The starting design is a helical minibinder of 93 residues, and its target is a DUF222 domain-containing protein from Pseudomonadota.

Target sequence: MDQMDERVARLKTAEDCEQFAKNALERNRPDLANEARKRAVELRAEACSASTQVEQECLAAVYAYEEVLTAKKHHRARASTTWQAINRHGLLHAVERAVNRGAELPHHPALLEMGLQDHAFEAVVVRHPELFSAQTVQRSRRRVDEWKRIPQSLRVKDGSSGGARTTMDDGIDRADDSRVERITR

Starting binder: MSEEEENRLFRELEEVVREIVGEDAESREPLLDAIYDAPEANDEPTKIILKKVREYLKSGGDPKTLKRLARILEELSDEFEFLVEIIRREAER

Modelled complex:
Amino acid sequence: MDQMDERVARLKTAEDCEQFAKNALERNRPDLANEARKRAVELRAEACSASTQVEQECLAAVYAYEEVLTAKKHHRARASTTWQAINRHGLLHAVERAVNRGAELPHHPALLEMGLQDHAFEAVVVRHPELFSAQTVQRSRRRVDEWKRIPQSLRVKDGSSGGARTTMDDGIDRADDSRVERITR
Amino acid sequence: MSEEEENRLFRELEEVVREIVGEDAESREPLLDAIYDAPEANDEPTKIILKKVREYLKSGGDPKTLKRLARILEELSDEFEFLVEIIRREAER
Repeated sequence: MDQMDERVARLKTAEDCEQFAKNALERNRPDLANEARKRAVELRAEACSASTQVEQECLAAVYAYEEVLTAKKHHRARASTTWQAINRHGLLHAVERAVNRGAELPHHPALLEMGLQDHAFEAVVVRHPELFSAQTVQRSRRRVDEWKRIPQSLRVKDGSSGGARTTMDDGIDRADDSRVERITR
Repeated sequence: MSEEEENRLFRELEEVVREIVGEDAESREPLLDAIYDAPEANDEPTKIILKKVREYLKSGGDPKTLKRLARILEELSDEFEFLVEIIRREAER
């Protein structure tokens, strides 16, 4: 469906997106929580003011990975070794190293469950194949193709329901209290 | 863990690595890369780390430096739990 929930589209900060996602989960709307998390990832990447589109996409992939780490550890987590790889090698090489770290990364099923697969490291590589080694591109394409074969039923979340219910008032945005102005920082 | 505390631990890690393999980048980079790769990789990074640790000890290096390396890694992340155990074992022999 090409409709985006208008409430998610209006969120201006990653912090507002996180609160919206929390509210959505409390109301058994993991689909809306996933939309809000995806927007939070994108907002965090935009705030870094990267000089190129591919660098912005690499940053979004790091923030998406942090969402996986946070979910796995059940508390806020930072991708500390990934940030150090970025400091040492730069964004593109850090992504390339992450893809080529030997065994397949175990976080990909979690990305799919969270609706963040477009921000996988491999997805960035596939979108920009001229910027990475042939080995990295081949590996990334194989993994992306494998993920496309995963049945949608394996992504079931607690309380998830089908249908176009986005036009009904579910109160998710009102649980954030006021809609008064907020200073984005 | 705060970003400030994390940065401090990574600076300490770099200091310990310099003590183990020396100050030149050609010696430090392979060990740092192996350490950062070890949590989610095959066994090749661990083999690189063990080789450097054993070379350090064989050259007369102080096992207390390895105990410090293990402590820094343990504070940085529980992802290093296996590596920490291996390094502590080497420091005790």

The binder's second helix lays Glu29, Asp33 and Asp37 against the target's Arg88 and Arg97, with Leu32 and Tyr36 adding close packing. From its first helix, Glu6 and Phe10 meet the target around Ser80. A loop reaches target Tyr65 and Arg101, and the fifth helix reaches Lys73 and Thr81.

All structures and binding outcomes here are predictions from modeled interfaces, not measurements. Each candidate is made from, and compared with, the baseline, meaning the best design so far. Swaps always refer to binder residues.

## Candidate 1

Is the Glu6→Trp/Glu29→Asp variant predicted to gain or lose affinity?

Result: It loses predicted affinity. In the baseline, Glu6 forms a salt bridge with target Arg78 and a hydrogen bond to Ser80, while Glu29 pairs with target Arg88. The candidate cannot be placed reliably. Tryptophan has no charge to offer and aspartate has less reach, so either swap could be responsible.

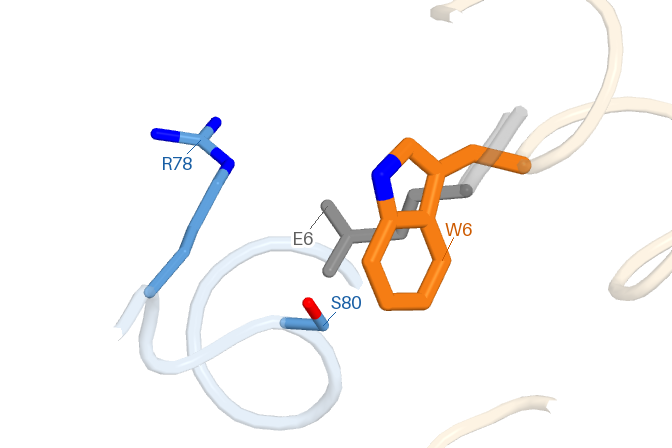
Glu6→Trp beside target Arg78 and Ser80, with the old side chain gray, the new one orange and target residues blue. Each close-up shows one of several predicted models, with close polar atoms joined by dashes; the text counts only contacts that most of the models share.

## Candidate 2

A quick check on Glu6→Asn/Glu40→Ala: predicted gain, loss, or wash?

Result: A loss. Asparagine cannot reproduce Glu6's salt bridge to target Arg78, and alanine cannot make Glu40's hydrogen bond to target Tyr65. The binding mode becomes uncertain, so these costs are inferred from chemistry.

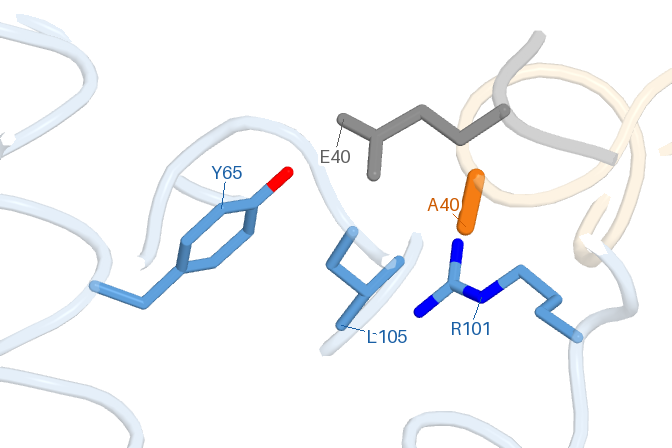
Glu40→Ala, overlaid on the baseline pose, near target Tyr65, Arg101 and Leu105.

## Candidate 3

Would Glu6→Leu/Tyr36→Phe be expected to mature affinity?

Result: No, it sharply erodes predicted affinity. Tyr36 rests against target Thr81, Gln84 and Arg88, and phenylalanine keeps its ring but drops the hydroxyl. No dependable arrangement emerges. Every neutral replacement for Glu6 so far has accompanied a loss, suggesting that target Arg78 favors an acidic partner, though none is tested alone.

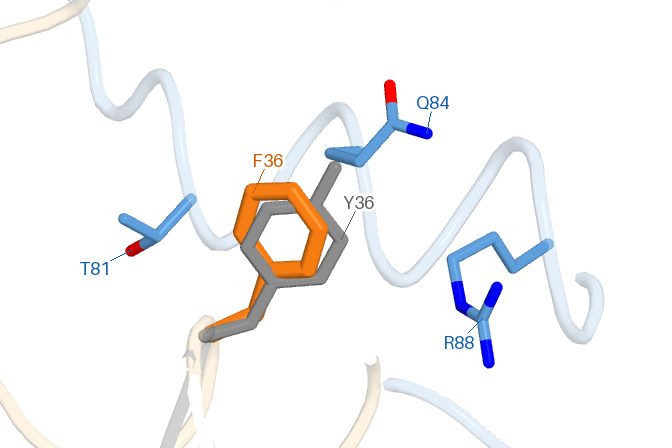
Tyr36→Phe among target Thr81, Gln84 and Arg88.

## Candidate 4

Rate Glu40→Asp/Glu79→Lys for predicted binding: helps, hurts, or neutral?

Result: It helps greatly. Asp40 gives up the hydrogen bond to target Tyr65 and finds no lasting replacement. Glu79 only grazed target Tyr65, Leu69 and Lys73, whereas Lys79 lies near the like-charged target Arg101. The binder shifts, bringing Phe10 against target Thr81 and breaking Asp78's salt bridge to Lys73. These contacts do not explain the gain. Both swaps enter the baseline.

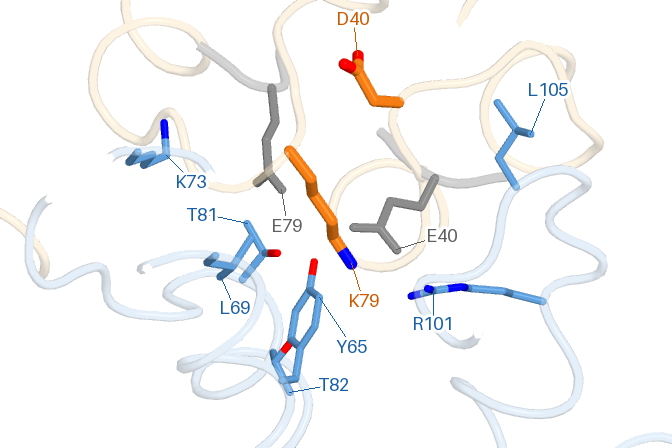
Glu79→Lys and Glu40→Asp, with target residues including Tyr65, Lys73, Thr81 and Arg101.

## Candidate 5

With Phe10→Lys/Asp33→Tyr in the binder, would the modeled complex be more or less stable?

Result: Much less stable. Phe10 covers target Ser80, Thr81 and Gln84, while Asp33 bridges target Arg88 and Arg97 and hydrogen-bonds to His89. The candidate's position is unresolved. Removing an acid from between arginines while adding a positive charge probably suits this basic surface poorly.

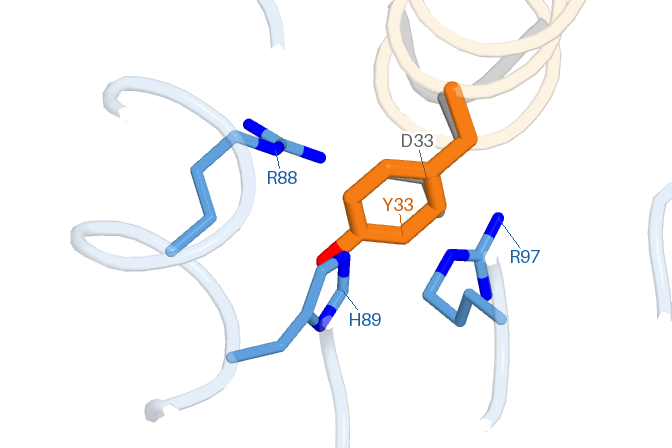
Asp33→Tyr, overlaid on the baseline pose, beside target Arg88, His89 and Arg97.

## Candidate 6

Does the Ser77→Tyr/Asp78→Tyr variant gain or lose modeled affinity?

Result: It loses a great deal. In the baseline, Ser77's backbone hydrogen-bonds to target Lys73. Asp78 nestles against target Ala79 and bonds to the backbone of Ser80 and Thr81, as well as Thr81's side chain. Bulky rings may not fit this close polar arrangement, but there is no trustworthy structure to confirm that.

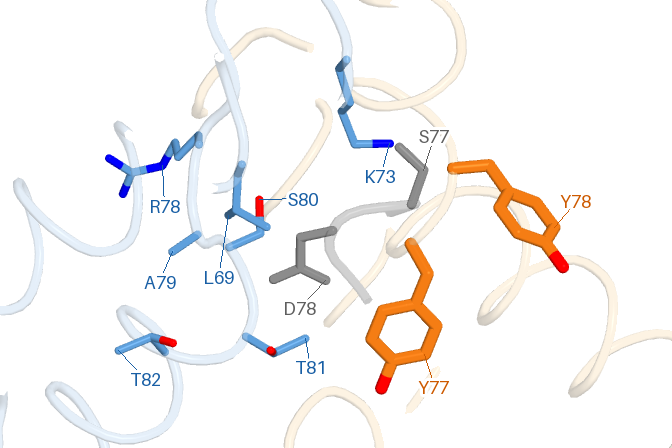
Ser77→Tyr and Asp78→Tyr, overlaid on the baseline pose, near target Lys73, Ala79, Ser80 and Thr81.

## Candidate 7

Is Phe10→Arg/Ala41→Glu a predicted gain, loss, or wash?

Result: A large loss. Ala41 has no steady partner in this baseline, while Phe10 supplies a flat face to target Ser80, Thr81 and Gln84. The candidate does not settle convincingly on the target. Arginine, like lysine, may be a poor substitute for that ring, although Glu41 could also contribute.

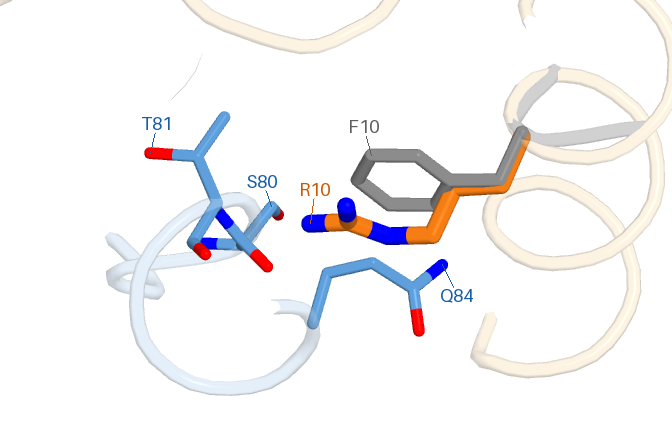
Phe10→Arg, overlaid on the baseline pose, beside target Ser80, Thr81 and Gln84.

## Candidate 8

Would Asp33→Trp/Asp37→Trp count as affinity-maturing in the model?

Result: No, predicted affinity falls steeply. Both aspartates form salt bridges with target Arg97, and Asp33 also engages Arg88 and His89. The new placement is unreliable. Tryptophan can stack against arginine, but here that seems a poor trade for compact, charged side chains.

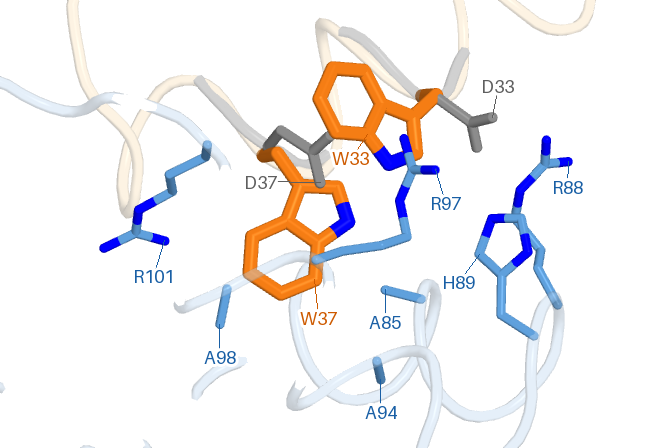
Asp33→Trp and Asp37→Trp, overlaid on the baseline pose, near target Arg88, His89, Arg97 and Arg101.

## Candidate 9

Does Phe82→Gly/Ile86→Glu help predicted binding, hurt it, or leave it alone?

Result: It helps greatly. Neither fifth-helix position touches the target steadily, before or after. Yet the binder moves: Tyr36 gains packing with target Ala85, Asp37 with Arg97, and Ala38 with Arg101, while Phe10 leaves Thr81. The effect is presumably indirect, perhaps because removing large hydrophobic side chains lets the helices resettle. Both swaps are carried forward, and neither can be credited alone.

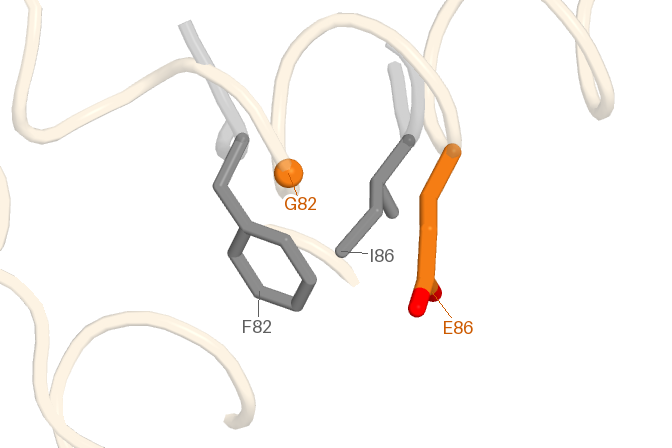
Phe82→Gly and Ile86→Glu, with no target residue close enough to be drawn.

## Candidate 10

Would Asp33→Glu/Ala34→Leu make the predicted complex more or less stable?

Result: Far less stable. Asp33 now holds target Arg88, Arg97 and His89, and its backbone bonds to Arg101, which Ala34 just brushes. Both swaps add bulk, and the binding mode is left in doubt. Since the charge is preserved, fit is the likelier problem.

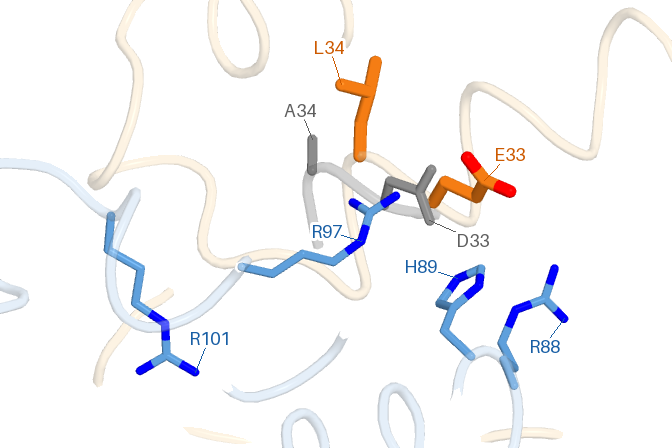
Asp33→Glu and Ala34→Leu near target Arg88, His89, Arg97 and Arg101.

## Candidate 11

Should the Phe10→Leu/Pro39→Phe variant be expected to gain or lose affinity?

Result: It is expected to lose heavily. Phe10 lies against target Ser80 and Gln84. Pro39 tucks against target Tyr65, Ala98 and Phe121, with a backbone hydrogen bond to Tyr65. No clear docking emerges. Phenylalanine may overfill proline's niche and loosen the loop, while leucine lacks the ring's flat face.

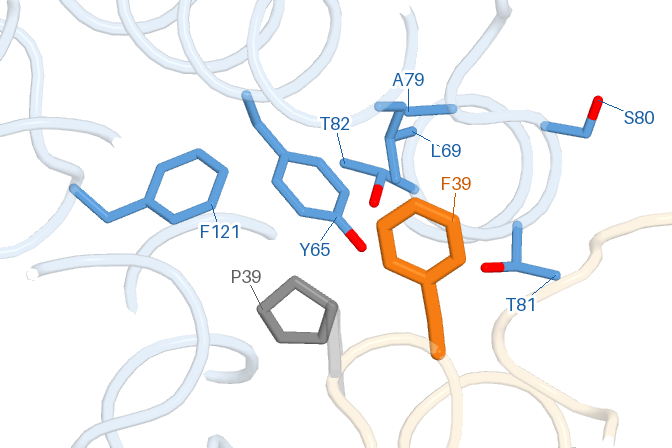
Pro39→Phe, overlaid on the baseline pose, with target residues including Tyr65, Leu69 and Phe121.

## Candidate 12

What is the prediction for Asp33→Glu/Glu44→Gln: gain, loss, or wash?

Result: A large loss. Glu33 forms salt bridges with target Arg97 and Arg101, but gives up Arg88 and His89. Neutral Gln44 loses Glu44's salt bridge to Arg101. Packing also disappears between Tyr36 and target Ala85, Ala38 and target Arg101, and Asp40 and target His107. Aspartate's shorter reach appears to suit position 33, though the lost charge at 44 may matter too.

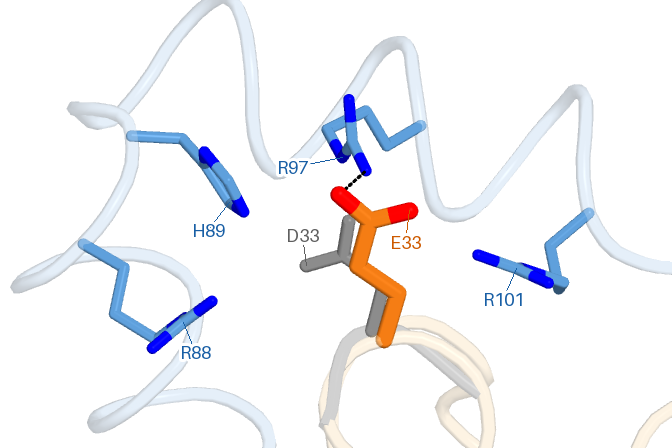
Asp33→Glu among target Arg88, His89, Arg97 and Arg101.

## Candidate 13

Is Glu6→Asp/Leu32→Asn predicted to mature affinity?

Result: No, it markedly erodes predicted affinity. Asp6 keeps the salt bridge to target Arg78 and the contacts with Ser80, but no longer lies snugly along Arg78. Asn32 only skims target Arg88, where leucine packed, and Asp33 loses its hydrogen bond to target His89. The arginines seem to favor contact along their side chains as well as opposite charge.

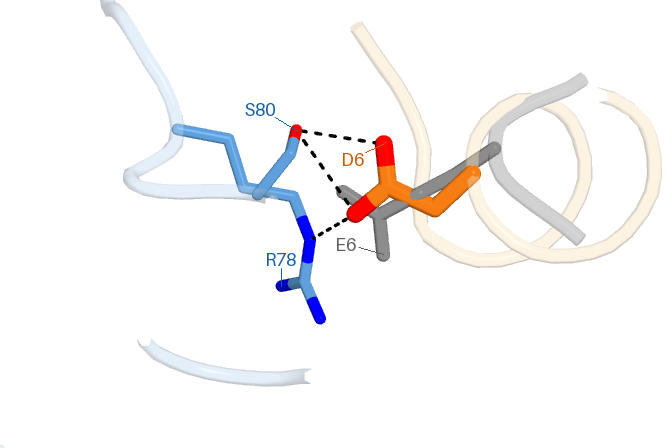
Glu6→Asp beside target Arg78 and Ser80.

## Candidate 14

How does Tyr36→Gln/Asp78→Glu rate in the model: helpful, harmful, or neutral?

Result: Very harmful. Gln36 still meets target Thr81 and Ala85 and adds hydrogen bonds to Thr81 and Arg88, but loses tyrosine's packing with Gln84 and Arg88. Asp78, paired with target Lys73 again in this baseline, becomes a glutamate that scarcely reaches it.

As the binder shifts, Phe10 gains packing with target Thr81 and Asp33 with Arg97. However, Asp37 loses its packing with target Arg97 and its salt bridge to Arg101, and Ala38 leaves Arg101. The new contacts apparently cannot repay these losses.

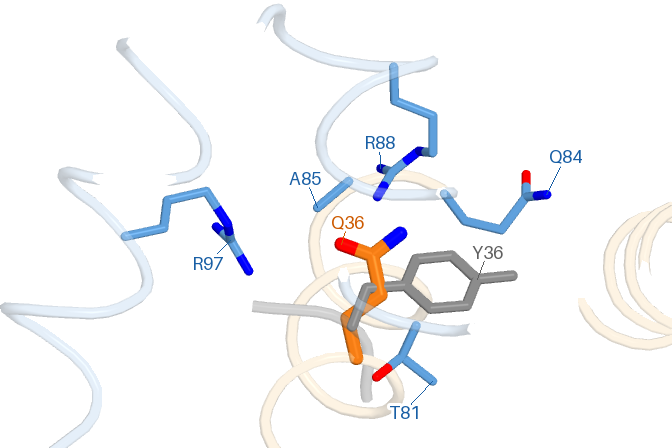
Tyr36→Gln near target Thr81, Gln84, Ala85, Arg88 and Arg97.

## Candidate 15

If Leu32→Lys/Asp40→Phe goes into the binder, is the computed complex more or less stable?

Result: Much less stable. Leu32 leans on target Arg88, where lysine would bring a like charge. Asp40 now sits against target Pro106 and His107 and hydrogen-bonds to the latter, which phenylalanine's side chain cannot do. Either explanation is plausible, as the candidate's placement is uncertain.

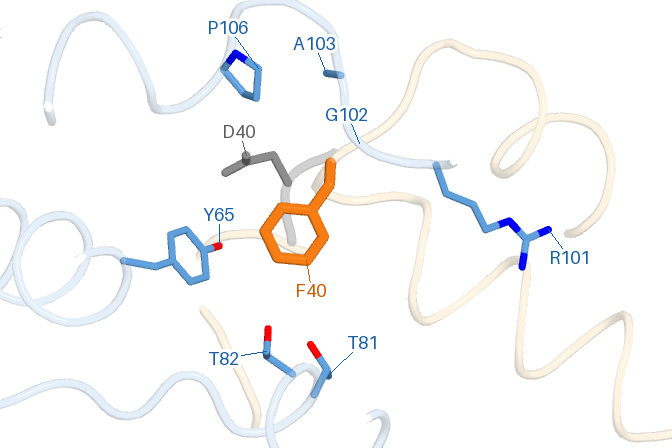
Asp40→Phe, overlaid on the baseline pose, with target residues including Tyr65, Arg101 and Pro106.

## What the target favors

The best design is candidate 9, which carries Glu40→Asp/Glu79→Lys/Phe82→Gly/Ile86→Glu. It is predicted to bind far better than the start, and its interface is modeled with confidence.

Final binder: MSEEEENRLFRELEEVVREIVGEDAESREPLLDAIYDAPDANDEPTKIILKKVREYLKSGGDPKTLKRLARILEELSDKFEGLVEEIRREAER

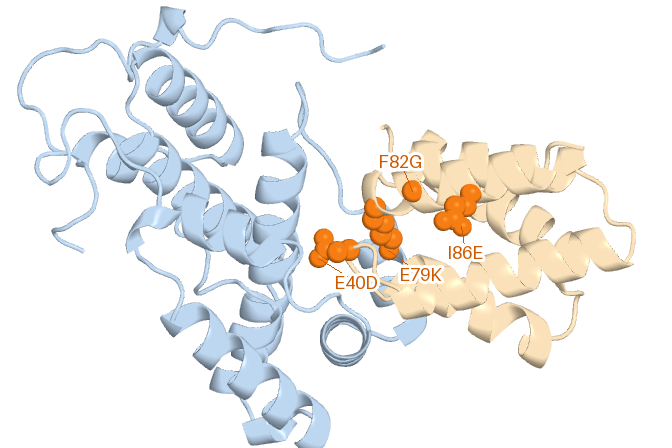
The whole final complex, with the target pale blue, the binder pale orange and side chains that differ from the start as orange spheres.

The predictions favor acids facing the target's basic residues: binder Glu6 at Arg78, Glu29 at Arg88, Asp33 between Arg88 and Arg97, Asp37 at Arg97 and Arg101, Glu44 at Arg101, and Asp78 at Lys73. Length appears to matter, with glutamate favored at 6 and aspartate at 33 and 78.

They also favor keeping the packing around those charges: binder Phe10 at target Ser80 and Gln84, Leu32 at Arg88, and Tyr36 across Thr81, Gln84, Ala85 and Arg88. In the loop, compact Pro39 fits against target Tyr65, Ala98 and Phe121, and polar Asp40 meets His107. Binder Lys79 and Phe80 end up against target Thr81.

The predictions disfavor bulky aromatics in place of interface acids or Pro39, positive charges at 10 or 32, and polar replacements for Leu32 or Tyr36. Because every swap comes paired with another, these preferences remain inferences. Both predicted gains accompany a shift in how the binder sits, so positions at the edge of the interface and beyond it also deserve attention.